Redesigning a nanobody against a phasin domain

The binder covers a helical surface of a phasin domain-containing protein from Gammaproteobacteria, where glutamates, lysines and other charged side chains surround a few hydrophobic ones. Every structure and binding outcome here is computed by a model, with nothing measured.

Target: MNQLNFDQFNQQIEKNLLTPTRDLTVMALDHFEKLAEVQFEAGKAYTDMGVQQLRALLNVRDQKGVQDYVESQQKLAQSVTDRLKGDAEKVVALNQEFTEKAQKAVQQNVTNATKAAQKATSSQKAS

Starting nanobody: EVQLVESGGGVVQPGGSLRLSCVASRIDVGRISMAWYRQTPGNQRDWLATIFKNGSTVYADSVKGRFTVSRDNAKNTVYLQMNSLRPEDTALYYCRDDNGGYWGQGTLVTVSS

The two are predicted to dock like this:
């Protein structure tokens, strides 16, 4: 009696509290991993652009080389602008998807817990 | 050198569907983030969708629910399935290696009224 009642209580805590909490935590970790990936890829891209521009500067040897360097700066500005816009849009979209998934998961967990409580109450009355 | 080749563009009617392909060489599409962009004349390239290293995806609001990005690692190919196409989807579509910043040459999609 006491061991079975205690086991049933622990199973309800596991099913209705601990498992949903773990699932939400996994979703949050997956979200963070994607955000980190965007930031690390951006950091690598900006580093590569910087190193490339320094190498290009070192190769300037005449007036044509100066003009070529100026043109590369214009292409760099466009590349940075494209990256900043794209990365900002990705981060916004990732945050929106996480919010939507988290809301759906919470709503489903509340629904399941409500159904489980109703079923348990009905069984107790019948017995 | 990384090379990305887009294909599958064409002319479709509004409400139609197309599937774009991006075949990559000298990179492994399964180990990096890959993305799709589009561009109309005189405008910046607009980000549409990304598939991350772990296979998860994210979409811009303008295409969410209509476009699906996927990949086939064995063929080293990324796909963009475009459904419920609209005239405003008319653009040059680019595949991008987000890790190295490489672009393909693009494939033209025209949604004609």
């Amino acid at each position: 009696m006491n061991q079975l009642n205690f086991d049933q209580f622990n199973q309800q805590i596991e099913k209705n509290l601990l498992t949903p909490t773990r699932d939400l935590t996994v979703m949050a970790l997956d979200h963070f991993e994607k955000l980190a990936e965007v930031q690390f890829e951006a950091g690598k891209a900006y580093t590569d652009m910087g190193v490339q521009q320094l190498r290009a500067l070192l190769n300037v040897r005449d007036q044509k080389g100066v003009q070529d360097y100026v043109e590369s700066q214009q292409k760099l500005a466009q590349s940075v602008t494209d990256r900043l816009k794209g990365d900002a849009e990705k981060v916004v979209a990732l945050n929106q998807e996480f919010t939507e998934k988290a809301q759906k998961a919470v709503q489903q967990n509340v629904t399941n817990a409500t159904k489980a409580a109703q079923k348990a109450t009905s069984s107790q009355k019948a017995s | 050198e990384v090379q990305l080749v887009e294909s599958g563009g064409g002319v479709v009617q509004p409400g139609g569907s197309l599937r774009l392909s991006c075949v990559a060489s000298r990179i492994d599409v399964g180990r990096i983030s890959m993305a799709w962009y589009r561009q109309t004349p005189g405008n910046q390239r607009d980000w549409l969708a990304t598939i991350f290293k772990n296979g998860s995806t994210v979409y811009a609001d303008s295409v969410k629910g209509r476009f699906t990005v996927s990949r086939d690692n064995a063929k080293n190919t990324v796909y963009l399935q475009m459904n419920s196409l609209r005239p405003e989807d008319t653009a040059l579509y680019y595949c991008r290696d987000d890790n190295g910043g490489y672009w393909g040459q693009g494939t033209l999609v025209t949604v004609s009224s």

Numbering runs sequentially along each chain rather than following an antibody scheme. Replacements are always in the nanobody, and each mutant is built from and compared with the current lead, initially the starting design.

Mutant 1. What do S to D at position 33, F to L at 52 and T to S at 57 do? In CDR1, S33 hydrogen-bonds to target E37 and E41. In CDR2, F52 rests against target K34, E37, V38 and L94, while T57 grazes target E97. Result: The combination is predicted to be deleterious. No reliable binding mode emerges, possibly because aspartate repels the two glutamates.

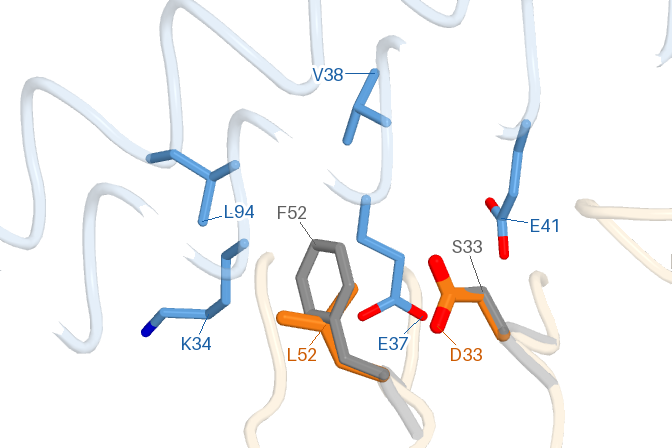
Replacements at 33 and 52 laid onto the lead's pose near target K34, E37, V38, E41 and L94, with old side chains gray, new ones orange and target residues blue. Throughout, dashed lines are the polar contacts of just the one model drawn; the discussion ignores those that don't recur across predictions.

Mutant 2. What about S to E at position 33 alone? The serine hydroxyl sits between target E37 and E41. Result: This is predicted to destabilize the complex. The nanobody's placement becomes uncertain, and a longer, acidic side chain probably cannot stand in for a small hydrogen-bond donor.

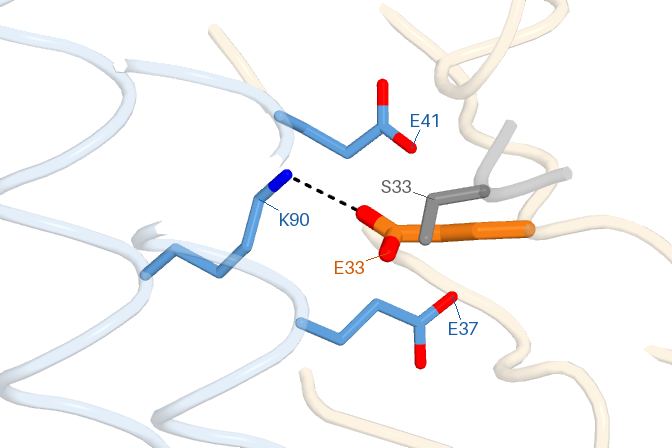
S to E at 33, with target E37, E41 and K90.

Mutant 3. How do N to A at position 54, Y to G at 59 and D to N at 98 fare? N54 brushes target E33, and Y59 target A93 and E97. In CDR3, D98 forms a salt bridge with target K90 but lies near the like-charged target E41. Result: The set is predicted to be deleterious. With no dependable pose, contacts cannot explain why.

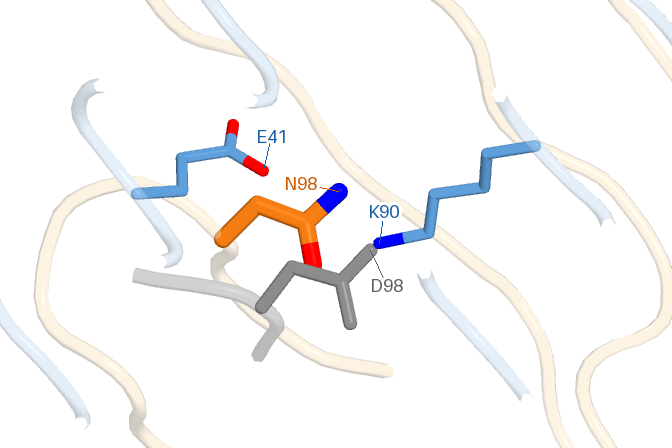
D to N at 98, with target E41 and K90.

Mutant 4. What follows from F to Y at position 52 and S to R at 56? F52 covers the hydrophobic target pair V38 and L94, and S56 just reaches target K34. Result: Together they are predicted to destabilize the complex. The pose is unresolved; a hydroxyl near that patch or an arginine near the lysine could be responsible.

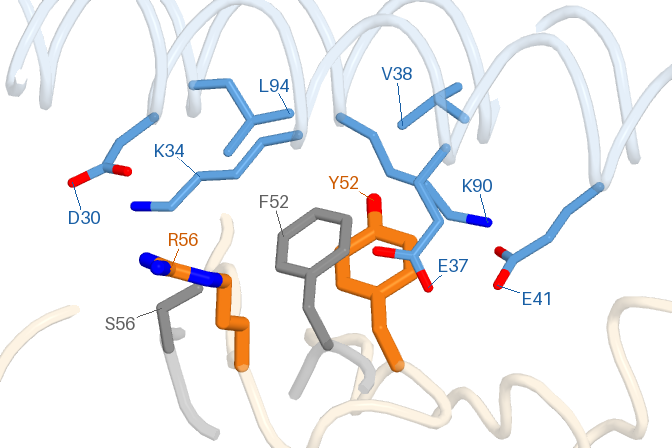
Replacements at 52 and 56, with target K34, E37, V38 and L94.

Mutant 5. How about S to I at position 33, V to M at 58 and N to Y at 99? S33 bonds to the target's glutamate pair, V58 lies against target A93 and L94, and N99 skims target E41 and K44. Result: This trio is predicted to be deleterious. It docks without confidence, perhaps from added bulk or the lost serine hydroxyl.

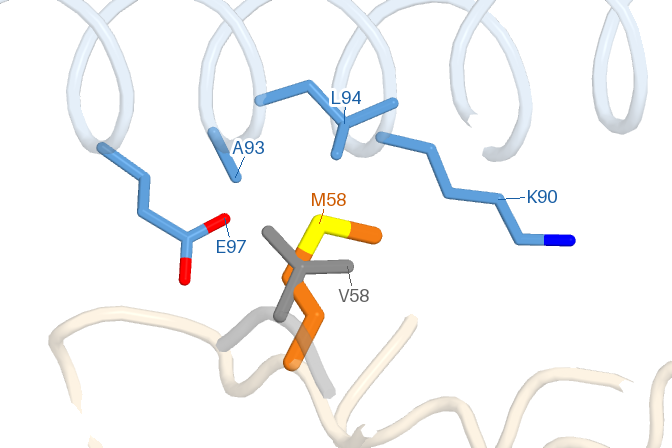
V to M at 58, with target K90, A93, L94 and E97.

Mutant 6. What happens with F to L at position 52, S to N at 56 and V to A at 58? F52 and V58 both contact target L94, while S56 grazes target K34. Result: The mutant is predicted to destabilize the complex. No clear pose forms, and shrinking two neighbors of that leucine may leave it poorly covered.

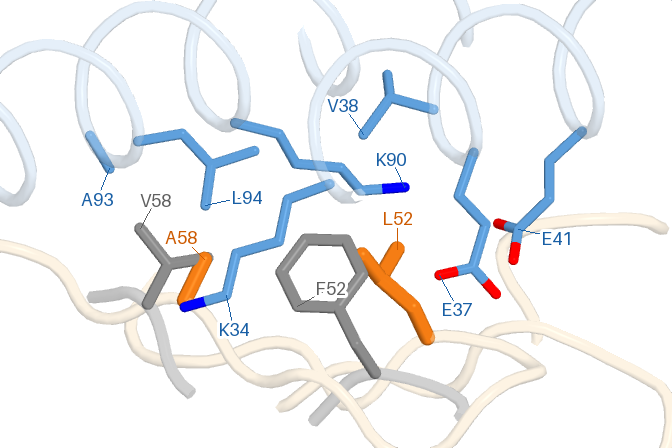
Replacements at 52 and 58, with target V38, A93 and L94.

Mutant 7. What of F to V at position 52 and K to S at 53? Both original residues lean on target E37, and K53 also makes a backbone hydrogen bond to it. Result: The pair is predicted to be deleterious. The model cannot place the nanobody firmly, conceivably because the shorter side chains offer less contact.

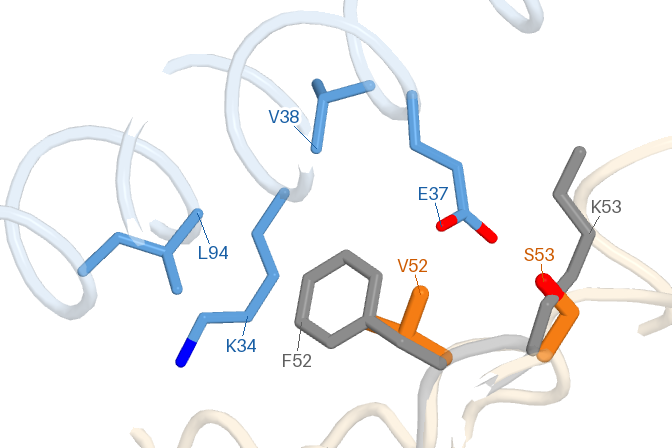
Replacements at 52 and 53 laid onto the lead's pose, with target K34, E37, V38 and L94.

Mutant 8. How does CDR2 respond to T to F at position 50, F to Y at 52 and N to K at 54? T50 lightly touches target K90 and N54 target E33, on either side of the well-packed F52. Result: These are predicted to destabilize the complex. The binding mode is uncertain, leaving the cause open.

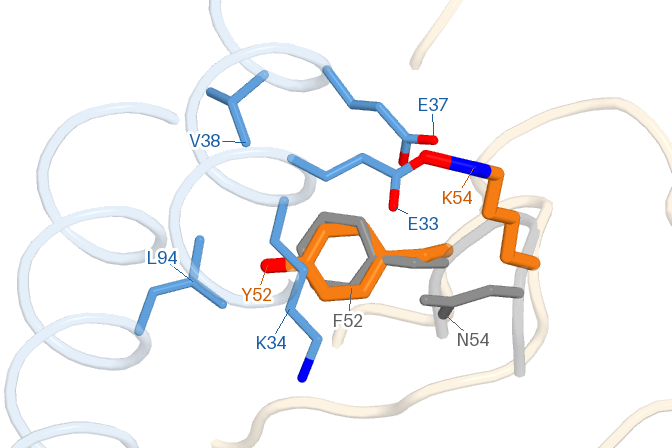
Replacements at 52 and 54, with target E33, K34, E37, V38 and L94.

Mutant 9. What does S to Y at position 33 do alone? Serine offers its hydroxyl to target E37 and E41. Result: Tyrosine is predicted to be deleterious. No trustworthy pose appears despite the retained hydroxyl, suggesting that size matters here as well as chemistry.

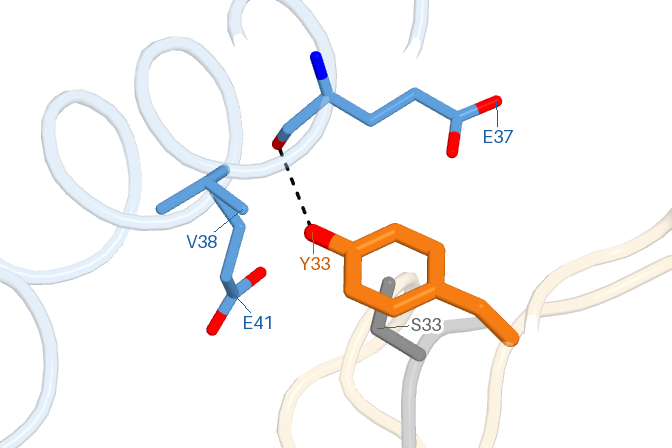
S to Y at 33, with target E37, V38 and E41.

Mutant 10. What comes of S to L at position 56 and V to Y at 58? S56 is on the fringe of target K34, and V58 nestles against target A93 and L94. Result: The two are predicted to destabilize the complex. Placement is unreliable, and the larger side chains may not fit.

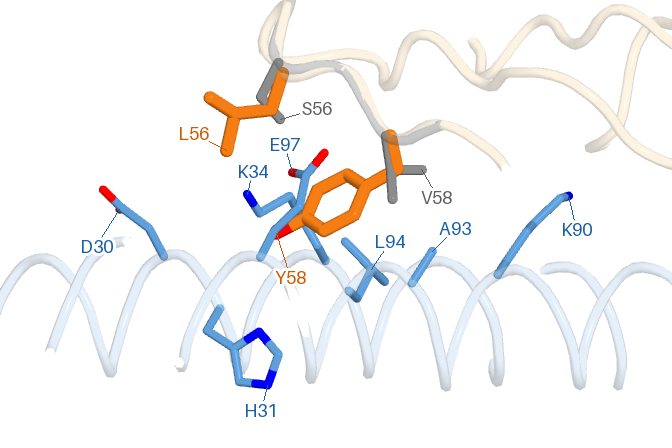
Replacements at 56 and 58 laid onto the lead's pose, with target K34, A93 and L94.

Mutant 11. What about Y to F at position 59 and N to G at 99? Y59 brushes target A93 and E97, and N99 target E41 and K44. Result: This pair is predicted to be strongly beneficial and becomes the current lead. F59 still grazes target A93, while G99 adds light contact with target A45 and R83. S33 gains a backbone hydrogen bond to target E41, and framework Q44 and R45 engage target D82 through a hydrogen bond and a salt bridge. Glycine may let CDR3 settle closer, though the two replacements are not separated.

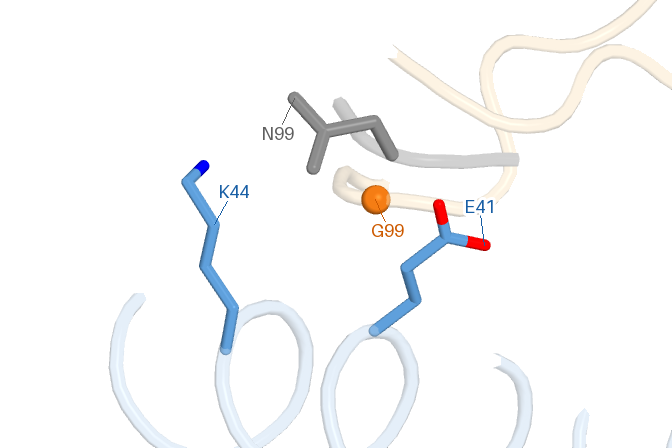
N to G at 99, with target E41 and K44.

Mutant 12. How does D to G at position 98 fare? D98 has a salt bridge to target K90 and a backbone hydrogen bond to target R83, and presses against the like-charged target E41. Result: Glycine is predicted to stabilize the complex and is carried forward. It keeps the backbone bond, while Q44 gains contact with target T81 and R45 a backbone bond to target D82. In this setting, relieving repulsion may outweigh losing the salt bridge.

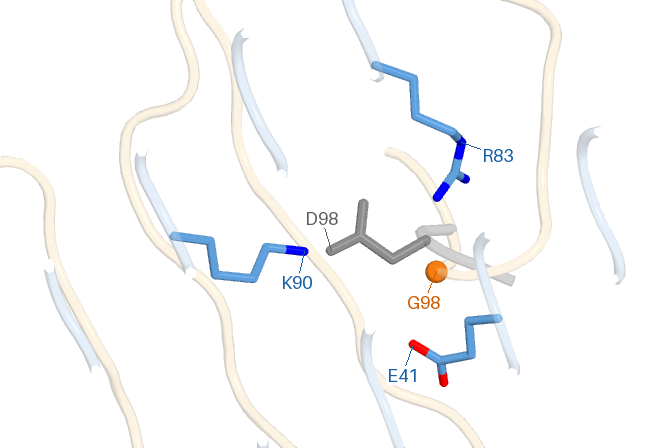
D to G at 98, with target E41, R83 and K90.

Mutant 13. What do R to Y at position 96, G to Q at 100 and Y to Q at 102 do to CDR3? R96 sits near the equally positive target R83, to which G100 makes a backbone hydrogen bond. Y102 contacts target M49 and hydrogen-bonds to target Q52. Result: The set is predicted to be beneficial, and all three join the current lead. Y96 lies against target R83 and hydrogen-bonds to it, plausibly turning repulsion into attraction, and framework W103 meets target D82. Q100 only grazes target M49, Q102 has no lasting contact, and S33, Q44 and R45 each give up an interaction.

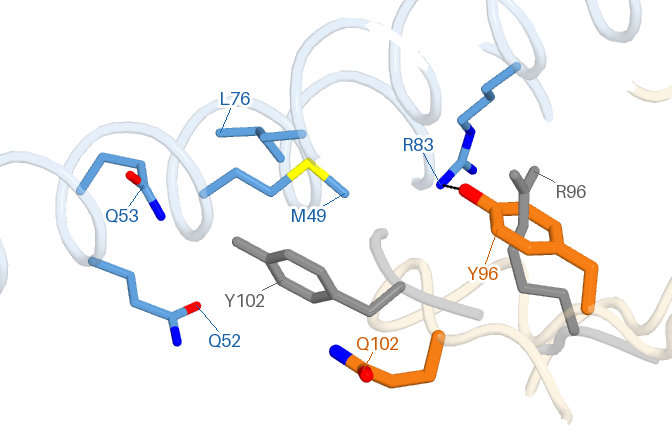
Replacements at 96 and 102, with target M49, Q52 and R83.

Mutant 14. What is the effect of Y to T at position 96? The tyrosine gives target R83 both a packing surface and a hydrogen bond. Result: Threonine is predicted to destabilize the complex greatly. It makes no persistent target contact, and S33, R45 and W47 also lose interactions, although G99 gains a backbone bond to target R83. A short side chain apparently cannot reach the arginine as the ring does.

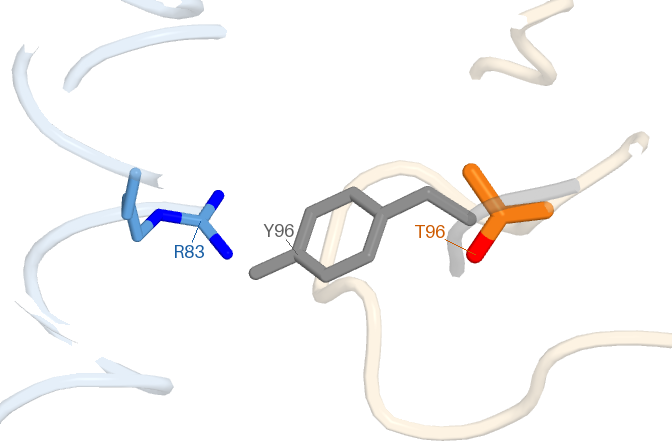
Y to T at 96, with target R83.

Mutant 15. What happens with T to S at position 50 and F to M at 52? T50 now hydrogen-bonds to target K90, and F52 contacts target K34, E37, V38, K90 and L94. Result: The pair is predicted to be neutral, so the lead stays. S50 preserves the bond, M52 retains all those partners except target V38, and V58 picks up target K90. Similar chemistry seems sufficient here.

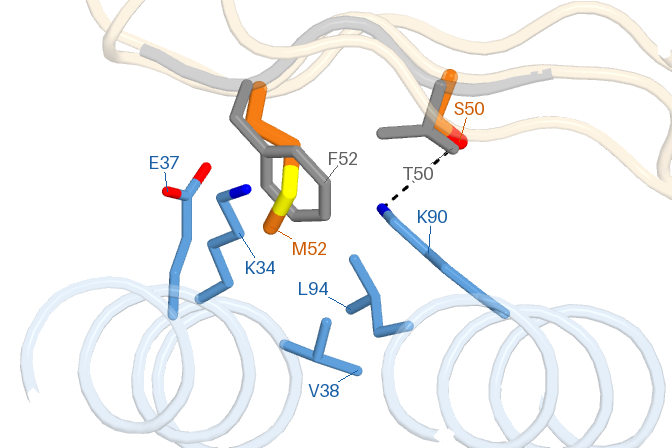
Replacements at 50 and 52, with target K34, E37, V38, K90 and L94.

Mutant 16. What if Y to R at position 96 accompanies G to D at 98? Both current residues hydrogen-bond to target R83, G98 through its backbone. Result: These reversions are predicted to be deleterious. D98 regains its salt bridge to target K90, but R96 again faces the like-charged target R83, a likely cost. Q44 and R45 also each lose an interaction with target D82.

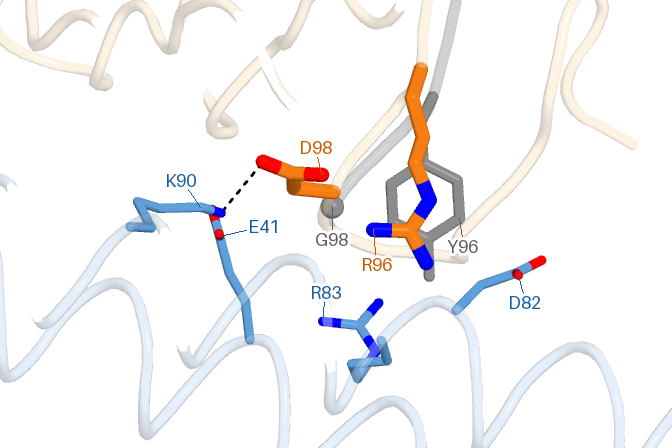
Replacements at 96 and 98, with target E41, D82, R83 and K90.

Mutant 17. How about F to Y at position 59 with G to D at 98? F59 skims target A93, and the G98 backbone bonds to target R83. Result: The combination is predicted to be neutral and is not kept. Y59 adds a light touch on target E97. D98 forms salt bridges with target R83 and K90, perhaps offsetting repulsion from target E41 and D87. This points toward position 96 as the main cost in mutant 16, and position 99 as the main gain in mutant 11.

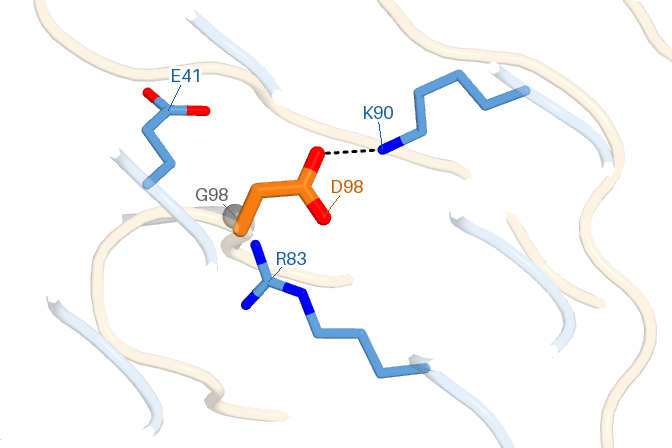
G to D at 98, with target E41, R83 and K90.

The best design is mutant 13, with F59, Y96, G98, G99, Q100 and Q102. Its modelled interface is confident, and it is predicted to bind far better than the starting design.

Final nanobody: EVQLVESGGGVVQPGGSLRLSCVASRIDVGRISMAWYRQTPGNQRDWLATIFKNGSTVFADSVKGRFTVSRDNAKNTVYLQMNSLRPEDTALYYCYDGGQGQWGQGTLVTVSS

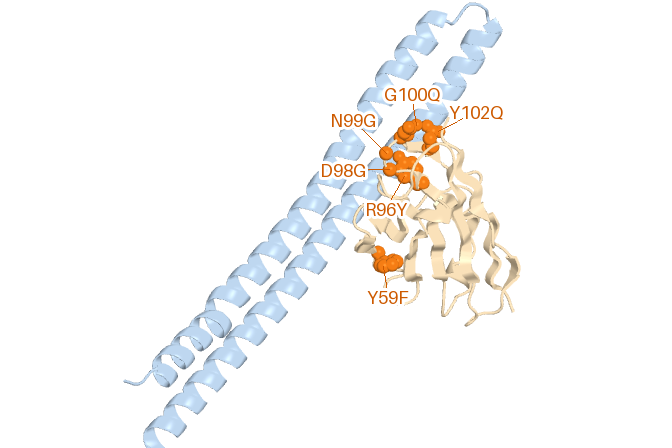
The whole final complex, with the target pale blue, the nanobody pale orange and side chains that differ from the start as orange spheres.

The predictions favor a tyrosine at nanobody position 96 to meet target R83, and probably glycine at 99. Glycine also suits 98, although aspartate appears tolerable alongside Y96. They favor a small hydroxyl at 33 for target E41, a hydroxyl at 50 for target K90, and hydrophobic side chains at 52 and 58 around target L94: phenylalanine or perhaps methionine at the first, valine at the second. K53 holds target E37.

The framework carries much of the remaining modelled interface. Q44, R45 and W103 gather around target D82, D46 pairs with target K85, and W47 covers target G86, E89, K90 and A93. The predictions argue against acidic or bulky residues at 33, and against short or positively charged ones at 96.